# Designing a minibinder against mannonate dehydratase

An arginine stands out on one helix of mannonate dehydratase, a positive charge beside a patch of mostly nonpolar side chains and a short strand. This is the site for an 88-residue minibinder. All structures and binding effects here are computed, and none comes from experiment.

Target sequence: MLGSLEGMKRLIETVPSEVNGLNFCQGTVAEMGVDVIAAIRYFGSRGKIHHVHFRNVKGFIPRFDESFIDDGDVDMLEAMRAYKEVGYTGTIMPDHTPRVAGDGPGVQRGIAFALGYIKALMRAVDASEE

Starting binder: DNHDYHYILFNVDMIVELDKDHVLQFKIRVYYDKKNDLFLDLDVLFRGKVKEIIIKLDPSLSDDEIIDIVIDTVIEQFPYYEEIVKNQ

Folding the sequences together gives this model.
Amino acid sequence: MLGSLEGMKRLIETVPSEVNGLNFCQGTVAEMGVDVIAAIRYFGSRGKIHHVHFRNVKGFIPRFDESFIDDGDVDMLEAMRAYKEVGYTGTIMPDHTPRVAGDGPGVQRGIAFALGYIKALMRAVDASEE
Amino acid sequence: DNHDYHYILFNVDMIVELDKDHVLQFKIRVYYDKKNDLFLDLDVLFRGKVKEIIIKLDPSLSDDEIIDIVIDTVIEQFPYYEEIVKNQ
């Protein structure tokens, strides 16, 4: 039984609304032990992903830690491919990321690194269609 | 971001359209706390305000029964917010 994924499906499919859907956080999905790529394909192909928090983690329930975007258990290149495959065109951004040395409260160096990584992955996926 | 939870069983952030001009956001967590008590913790976000609902759950509930309670609790919020929108 895929408890958490099945629960996500039941929630989204039972609550009545044409525009209901997920603020889809990859980290949160991975933390529950759910296959992130499968979840992107399932919900994305049904138009049920409204926002994406493109972050990474190591581990899952009961023990997990946030990781740098390039250094976690989620295959971020395959995740980016999956978003393109399902036709997702909304926002893709990090919600939060670990601090790097020299970061202040705004985590500006960590966020800049994450944004650069996302942009590079988007270009990589687009280029692979040539 | 919730490293202090003992066990998080379910953690979902969903948006629901109340009408064409208004949406609700539900941040839904089911977890065991440090005392091994089971909770549903639901934040309802509307127009920058947050209402938090915390329900202690019977730990003998099945996964399906817990999801039923989650769904029911979410649906129970609609009349309150529909009334607010109608009176504006």

The binder's first strand pairs with the backbone of target Gly21 and Asn23. Its first helix covers target Leu11, Thr14 and Val15, while binder Asp64 and Asp68 form salt bridges with target Arg10. Every substitution below is in the binder, and each variant is compared with the working design, the best so far.

## The paired strand and its neighboring helix

What happens when Glu17 goes to Pro and Pro79 to Phe? Glu17 touches target Val19 and makes a backbone hydrogen bond to target Ser17, while Pro79, in the helix, has no steady contact.

Result: The variant is a better predicted binder and becomes the working design. Pro17 keeps Val19 without the hydrogen bond, and Phe79 reaches target Pro16. A stiffer strand end and added nonpolar contact could each contribute.

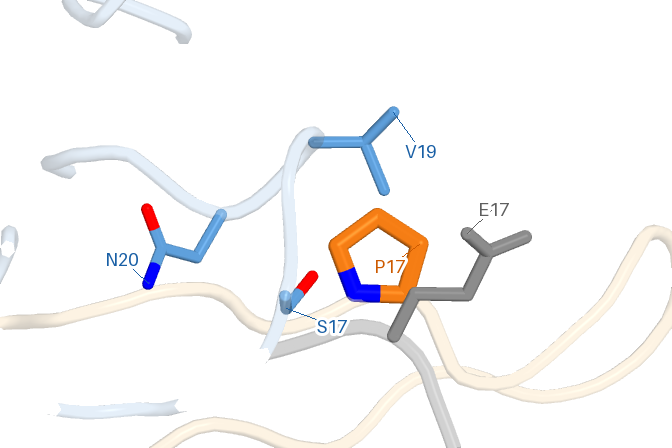
Glu17 to Pro near target Ser17, Val19 and Asn20, with the old side chain gray, the new one orange and target residues blue. Each close-up shows one of several predicted models, with close polar atoms joined by dashes; the text follows the consensus of the predictions, so the two can differ.

How does the binder fare with Asn11 to Val, Asp64 to Asn, Ile75 to Met and Phe78 to Val? Asn11 touches target Thr28, Asp64 pairs with target Arg10, and Ile75 and Phe78 together cover target Thr14, Val15 and Pro16.

Result: Predicted binding is greatly reduced. Val11 still meets Thr28, but Asn64 has a backbone hydrogen bond in place of the salt bridge, Met75 shifts to Pro16, and Val78 loses contact. Lost charge and thinner packing are both plausible causes.

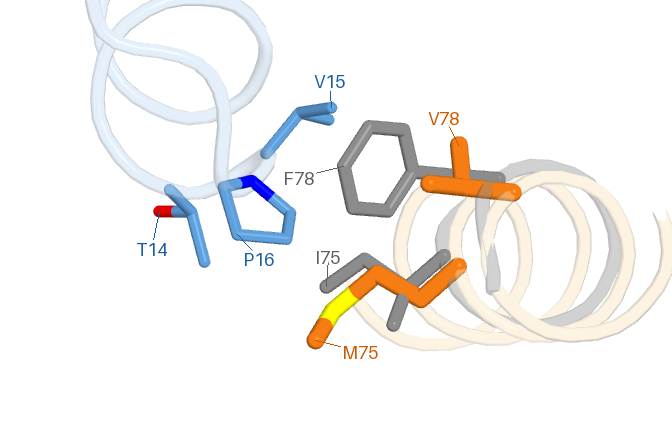
Ile75 to Met and Phe78 to Val beside target Thr14, Val15 and Pro16.

What does Asp13 to Glu do? Asp13 packs against target Asn23 and hydrogen-bonds to it, including backbone to backbone.

Result: The substitution is computed to be favorable and is carried forward. Glu13 keeps the same contacts, while binder Ile15 gains target His50 and the helix shifts its contacts slightly. Glutamate suits strands better than aspartate does, which may explain the gain.

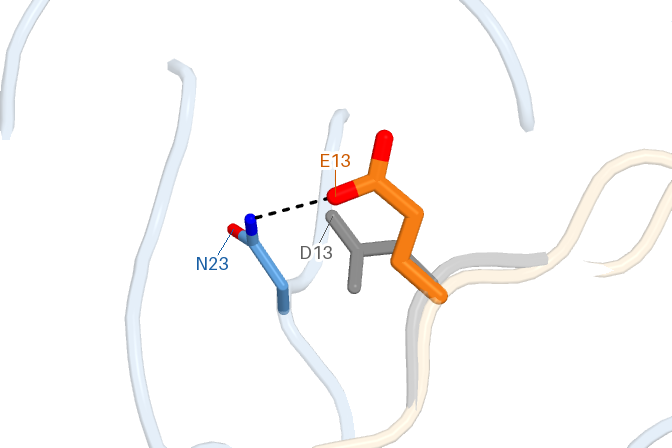
Asp13 to Glu at target Asn23.

What follows from Pro17 to Tyr with Ile66 to Phe? Pro17 rests on target Val19, and Ile66, in the helix, on target Leu2.

Result: The pair is predicted to destabilize the complex greatly. Tyr17 keeps Val19 and restores the backbone bond to target Ser17. However, Phe66 and binder Leu9 and Phe10 all lose Leu2, and Leu9 no longer bonds to target Gly3. Releasing the target's amino terminus may be costly, as may removing the proline.

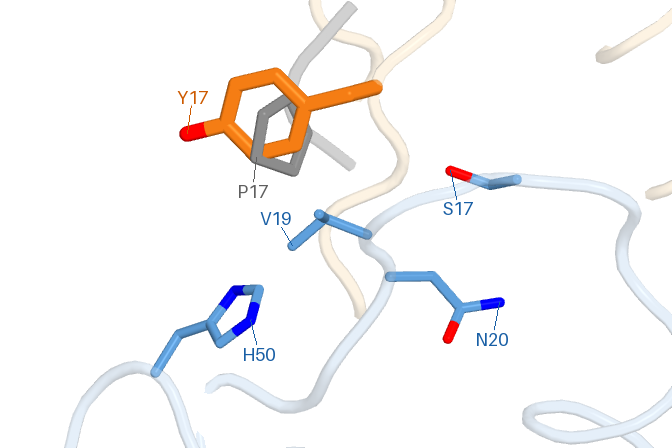
Pro17 to Tyr among target Ser17, Val19, Asn20 and His50.

What about Ile15 to Phe, Pro17 to His, Asp68 to Trp and Phe79 to Ile? Ile15 bonds to the backbone of target Gly21 and touches target Asn23 and His50. The other three meet target Val19, Arg10 and Pro16, respectively.

Result: This is a much poorer predicted binder. Phe15 adds target Leu22 and His17 bonds to target Ser17, but Trp68 trades a salt bridge for contact with target Thr14, and Ile79 loses Pro16. No single substitution can be blamed.

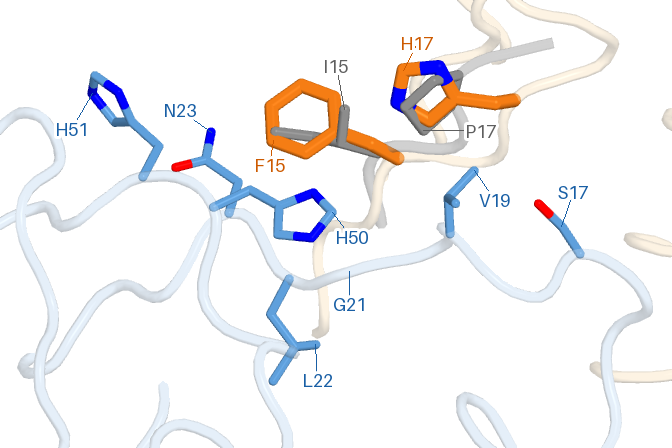
Ile15 to Phe and Pro17 to His near target Ser17, Val19, Gly21, Leu22, Asn23 and His50.

How do Asn11 to Ala and Met14 to Leu affect the strand? Asn11 lies against target Thr28, and Met14 spans target Leu11, Ile12, Val15 and Asn20.

Result: The combination is computed to be strongly unfavorable. Ala11 only grazes target Thr28 and Met32, and Leu14 misses Leu11. Both shorter side chains probably leave gaps.

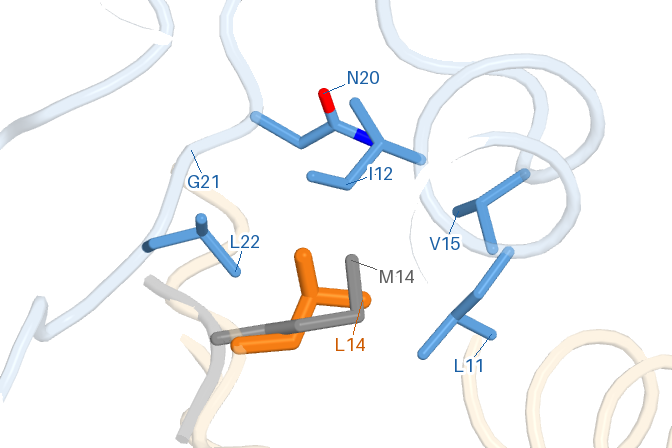
Met14 to Leu among target Leu11, Ile12, Val15 and Asn20.

## The helix face and the strand's first residues

What is the effect of Ile67 to Met? From the binder's helix, Ile67 contacts target Leu2 and Arg10.

Result: Predicted binding is improved, and Met67 joins the working design. It keeps both contacts and adds target Gly7. Glycine leaves a hollow on a helix surface, which the long, flexible methionine probably fills.

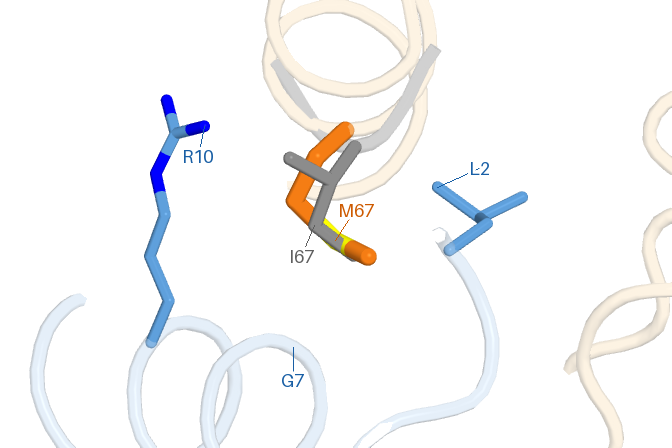
Ile67 to Met beside target Leu2, Gly7 and Arg10.

What does Val74 to Asp do farther along the helix? Val74 sits against target Val15.

Result: The substitution is predicted to destabilize the complex. Asp74 makes only marginal contact with target Leu11 and Val15, and binder Ile75 also loses Val15. These nonpolar neighbors likely offer a carboxylate nothing in return for the water it sheds.

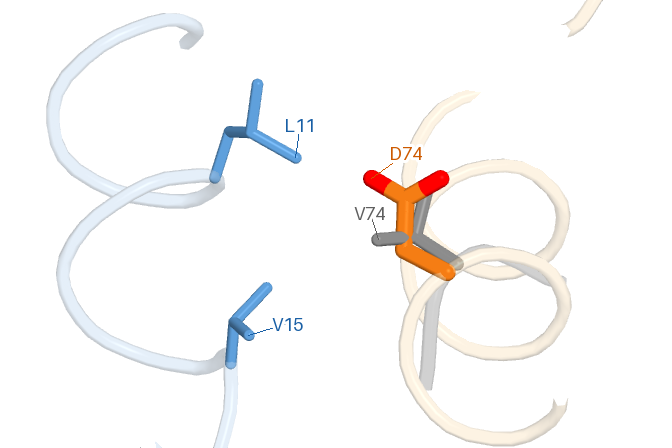
Val74 to Asp facing target Leu11 and Val15.

How does Tyr7 to His play out? Early in the strand, Tyr7 lies on target Ile61 and Pro62.

Result: Predicted binding is essentially unchanged, and Tyr7 stays. His7 merely brushes Ile61, suggesting that this outlying contact contributes little.

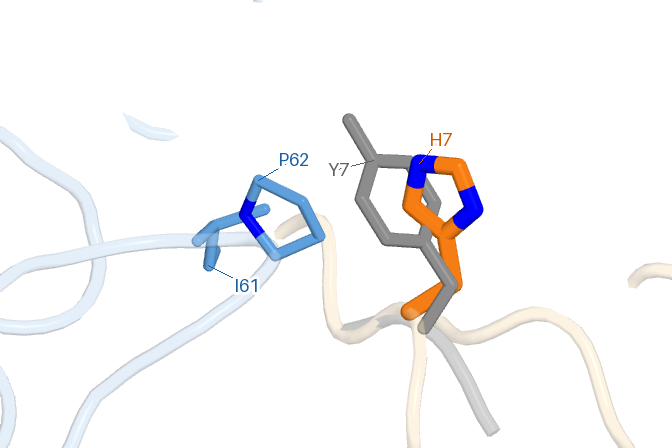
Tyr7 to His near target Ile61 and Pro62.

## Along the first strand

What comes of Ile8 to Leu, Leu9 to Phe, Glu13 to Gln and Pro17 to Ile? Ile8 grazes target Ile61, Leu9 meets target Leu2 and Gly3, Glu13 bonds to target Asn23, and Pro17 touches target Val19.

Result: The variant is a far poorer predicted binder. All four positions keep their partners, and only the contact of binder Val74 with target Val15 disappears. The contacts do not explain so large a drop.

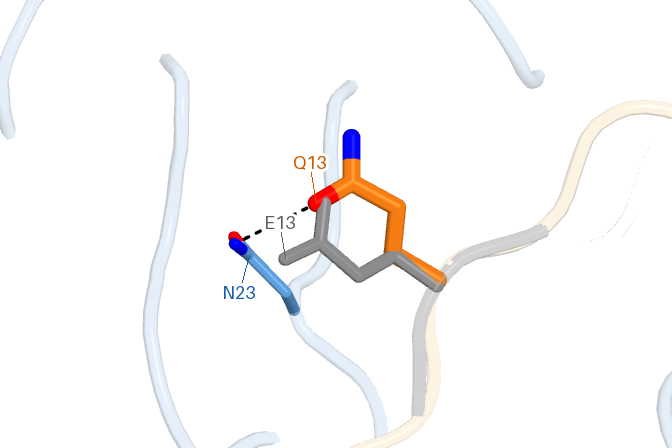
Glu13 to Gln at target Asn23.

What does Asn11 to Ala do alone? Asn11 still rests on target Thr28.

Result: It is computed to be unfavorable. Ala11 again scarcely reaches target Thr28 and Met32, so a methyl group seems too small here. The loss is milder than when Met14 also changed, hinting that Leu14 carried its own cost, although the working design has changed since then.

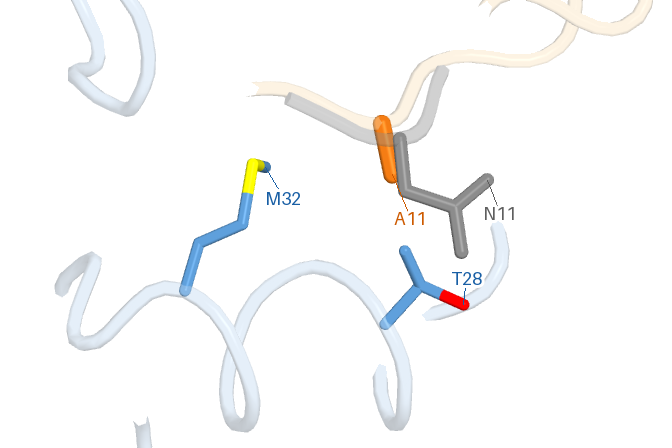
Asn11 to Ala near target Thr28 and Met32.

How does the complex respond to Leu9 to Val with Asp68 to Trp? Leu9 touches target Leu2 and bonds to the backbone of target Gly3, while Asp68 pairs with target Arg10.

Result: Predicted binding stays about level, and neither substitution is kept. Val9 retains the backbone bond but loses Leu2, and Trp68 only skims target Arg10 and Thr14. This salt bridge appears dispensable, unless the two substitutions offset each other.

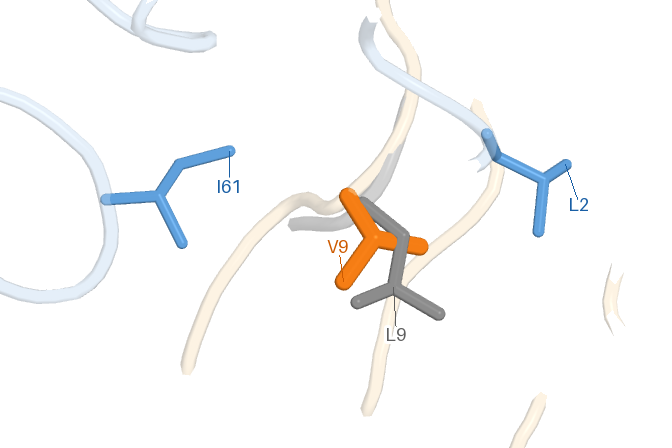
Leu9 to Val near target Leu2 and Ile61.

What happens with Pro17 to Gln by itself? The proline's partner is target Val19.

Result: Predicted binding is sharply reduced, although Gln17 keeps Val19 and gains a backbone bond to target Ser17. A few contacts elsewhere lapse, including binder Phe10 with target Gly7. Proline's value probably lies in restraining the binder's backbone, which fits every variant at this position so far.

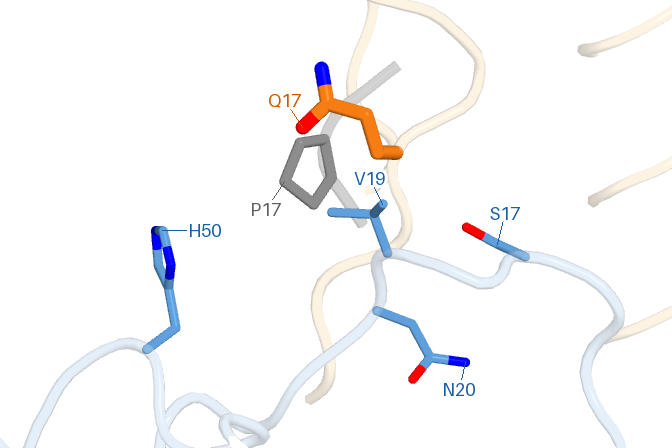
Pro17 to Gln among target Ser17, Val19, Asn20 and His50.

What about Glu13 to Tyr together with Pro17 to Tyr? Glu13 bonds to target Asn23 through the backbone and through a second hydrogen bond, and Pro17 contacts target Val19.

Result: The pair is computed to be highly unfavorable. Tyr13 loses the second bond, while Tyr17 adds target His50. Removing the proline could suffice to explain this, so the cost of Tyr13 is uncertain.

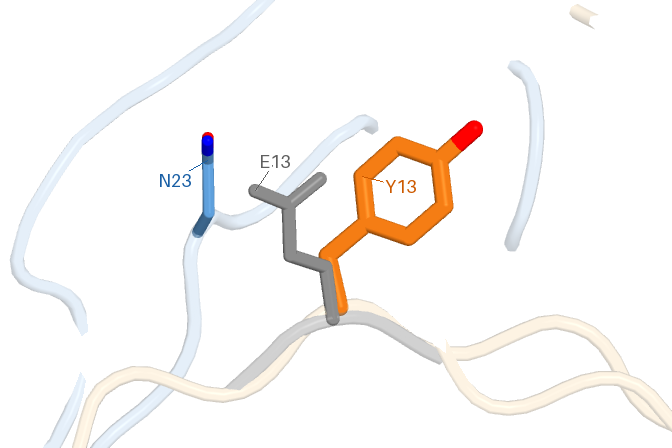
Glu13 to Tyr at target Asn23.

## The helix and the binder's amino terminus

What is the effect of Asp1 to Ser, Ile71 to Leu, Ile75 to Leu and Phe78 to Tyr? Asp1 has no lasting contact. Ile71 covers target Arg10, Leu11 and Thr14, Ile75 covers target Thr14, Val15 and Pro16, and Phe78 meets target Pro16 and Ser17.

Result: The set is predicted to stabilize the complex, and all four are carried forward. Ser1 stays clear, Leu71 keeps its partners, and Leu75 keeps Thr14 and Val15. Tyr78 lies on Val15 and Pro16 and hydrogen-bonds to the Pro16 backbone. That bond and leucine's preference for helices may both help, but neither is tested alone.

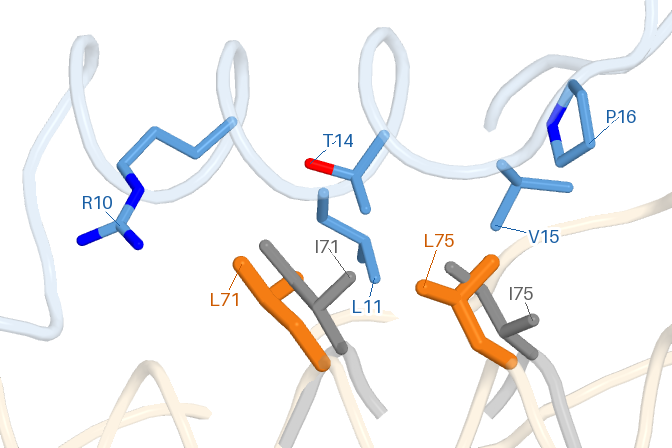
Ile71 to Leu and Ile75 to Leu along target Arg10, Leu11, Thr14, Val15 and Pro16.

How do Met67 to Val and Phe79 to Met fare? Met67 spans target Leu2, Gly7 and Arg10, and Phe79 rests on target Pro16.

Result: The variant is a much poorer predicted binder. Val67 reaches only Leu2, Met79 has no steady contact, and binder Asp64 loses its salt bridge to Arg10. The helix probably loosens at both ends.

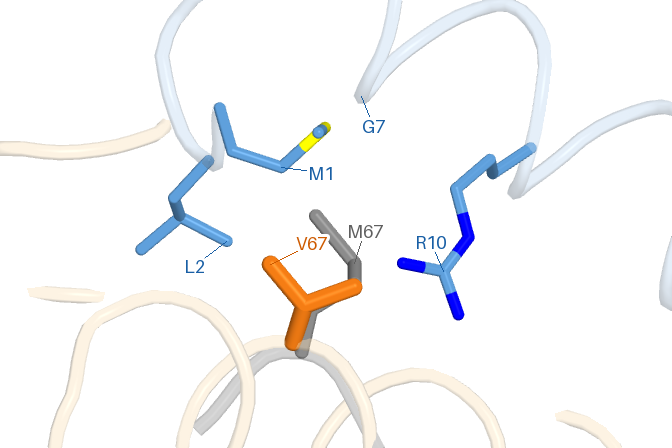
Met67 to Val near target Met1, Leu2, Gly7 and Arg10.

What does Tyr5 to Ala do? Tyr5 sits in a loop with no consistent target contact.

Result: Predicted binding is about the same, and Tyr5 stays. Ala5 also makes no steady contact, so the interface seems indifferent to this side chain.

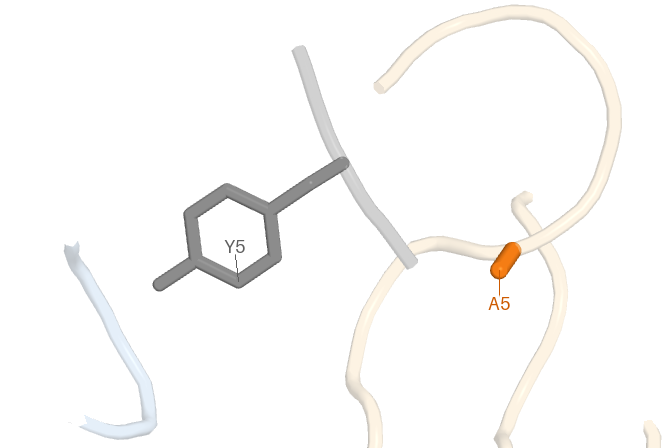
Tyr5 to Ala, with the old binder laid onto the new pose and no target residue close enough to draw.

## What the target wants

The best design carries Ser1, Glu13, Pro17, Met67, Leu71, Leu75, Tyr78 and Phe79. It is a far better predicted binder than the starting design, and its interface is modelled with confidence.

Final binder: SNHDYHYILFNVEMIVPLDKDHVLQFKIRVYYDKKNDLFLDLDVLFRGKVKEIIIKLDPSLSDDEIMDIVLDTVLEQYFYYEEIVKNQ

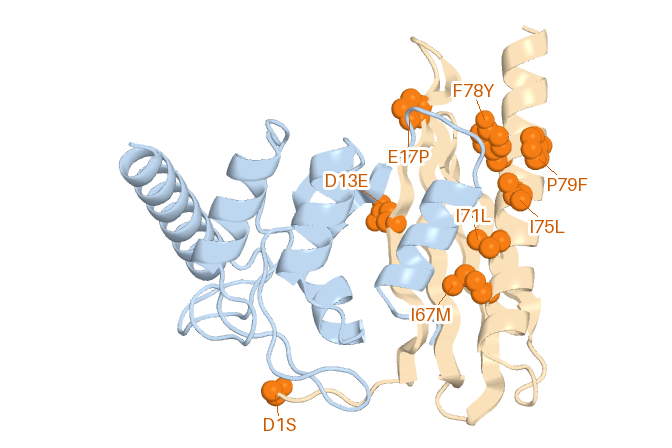
The whole final complex, with the target pale blue, the binder pale orange and side chains that differ from the start as orange spheres.

The predictions favor a binder strand paired with target Gly3, Gly21 and Asn23. On that strand, they prefer glutamate to aspartate at 13, asparagine to alanine at 11 and, most clearly, proline at 17. Binder Phe10, Val12 and Met14 cover target Leu11.

On the binder's helix, they favor a long nonpolar side chain at 67 over target Gly7, and a nonpolar one at 74. The best design also has leucines at 71 and 75 and aromatic rings at 78 and 79 around target Pro16, though these were only changed in groups. Of the two acids facing target Arg10, Asp68 appears replaceable, while the Asp64 salt bridge was lost only in much poorer variants. Binder positions 5 and 7 seem tolerant.

The predictions argue against replacing binder Pro17, placing a charge against target Leu11 and Val15, and shortening the side chains that reach target Gly7 and Thr28.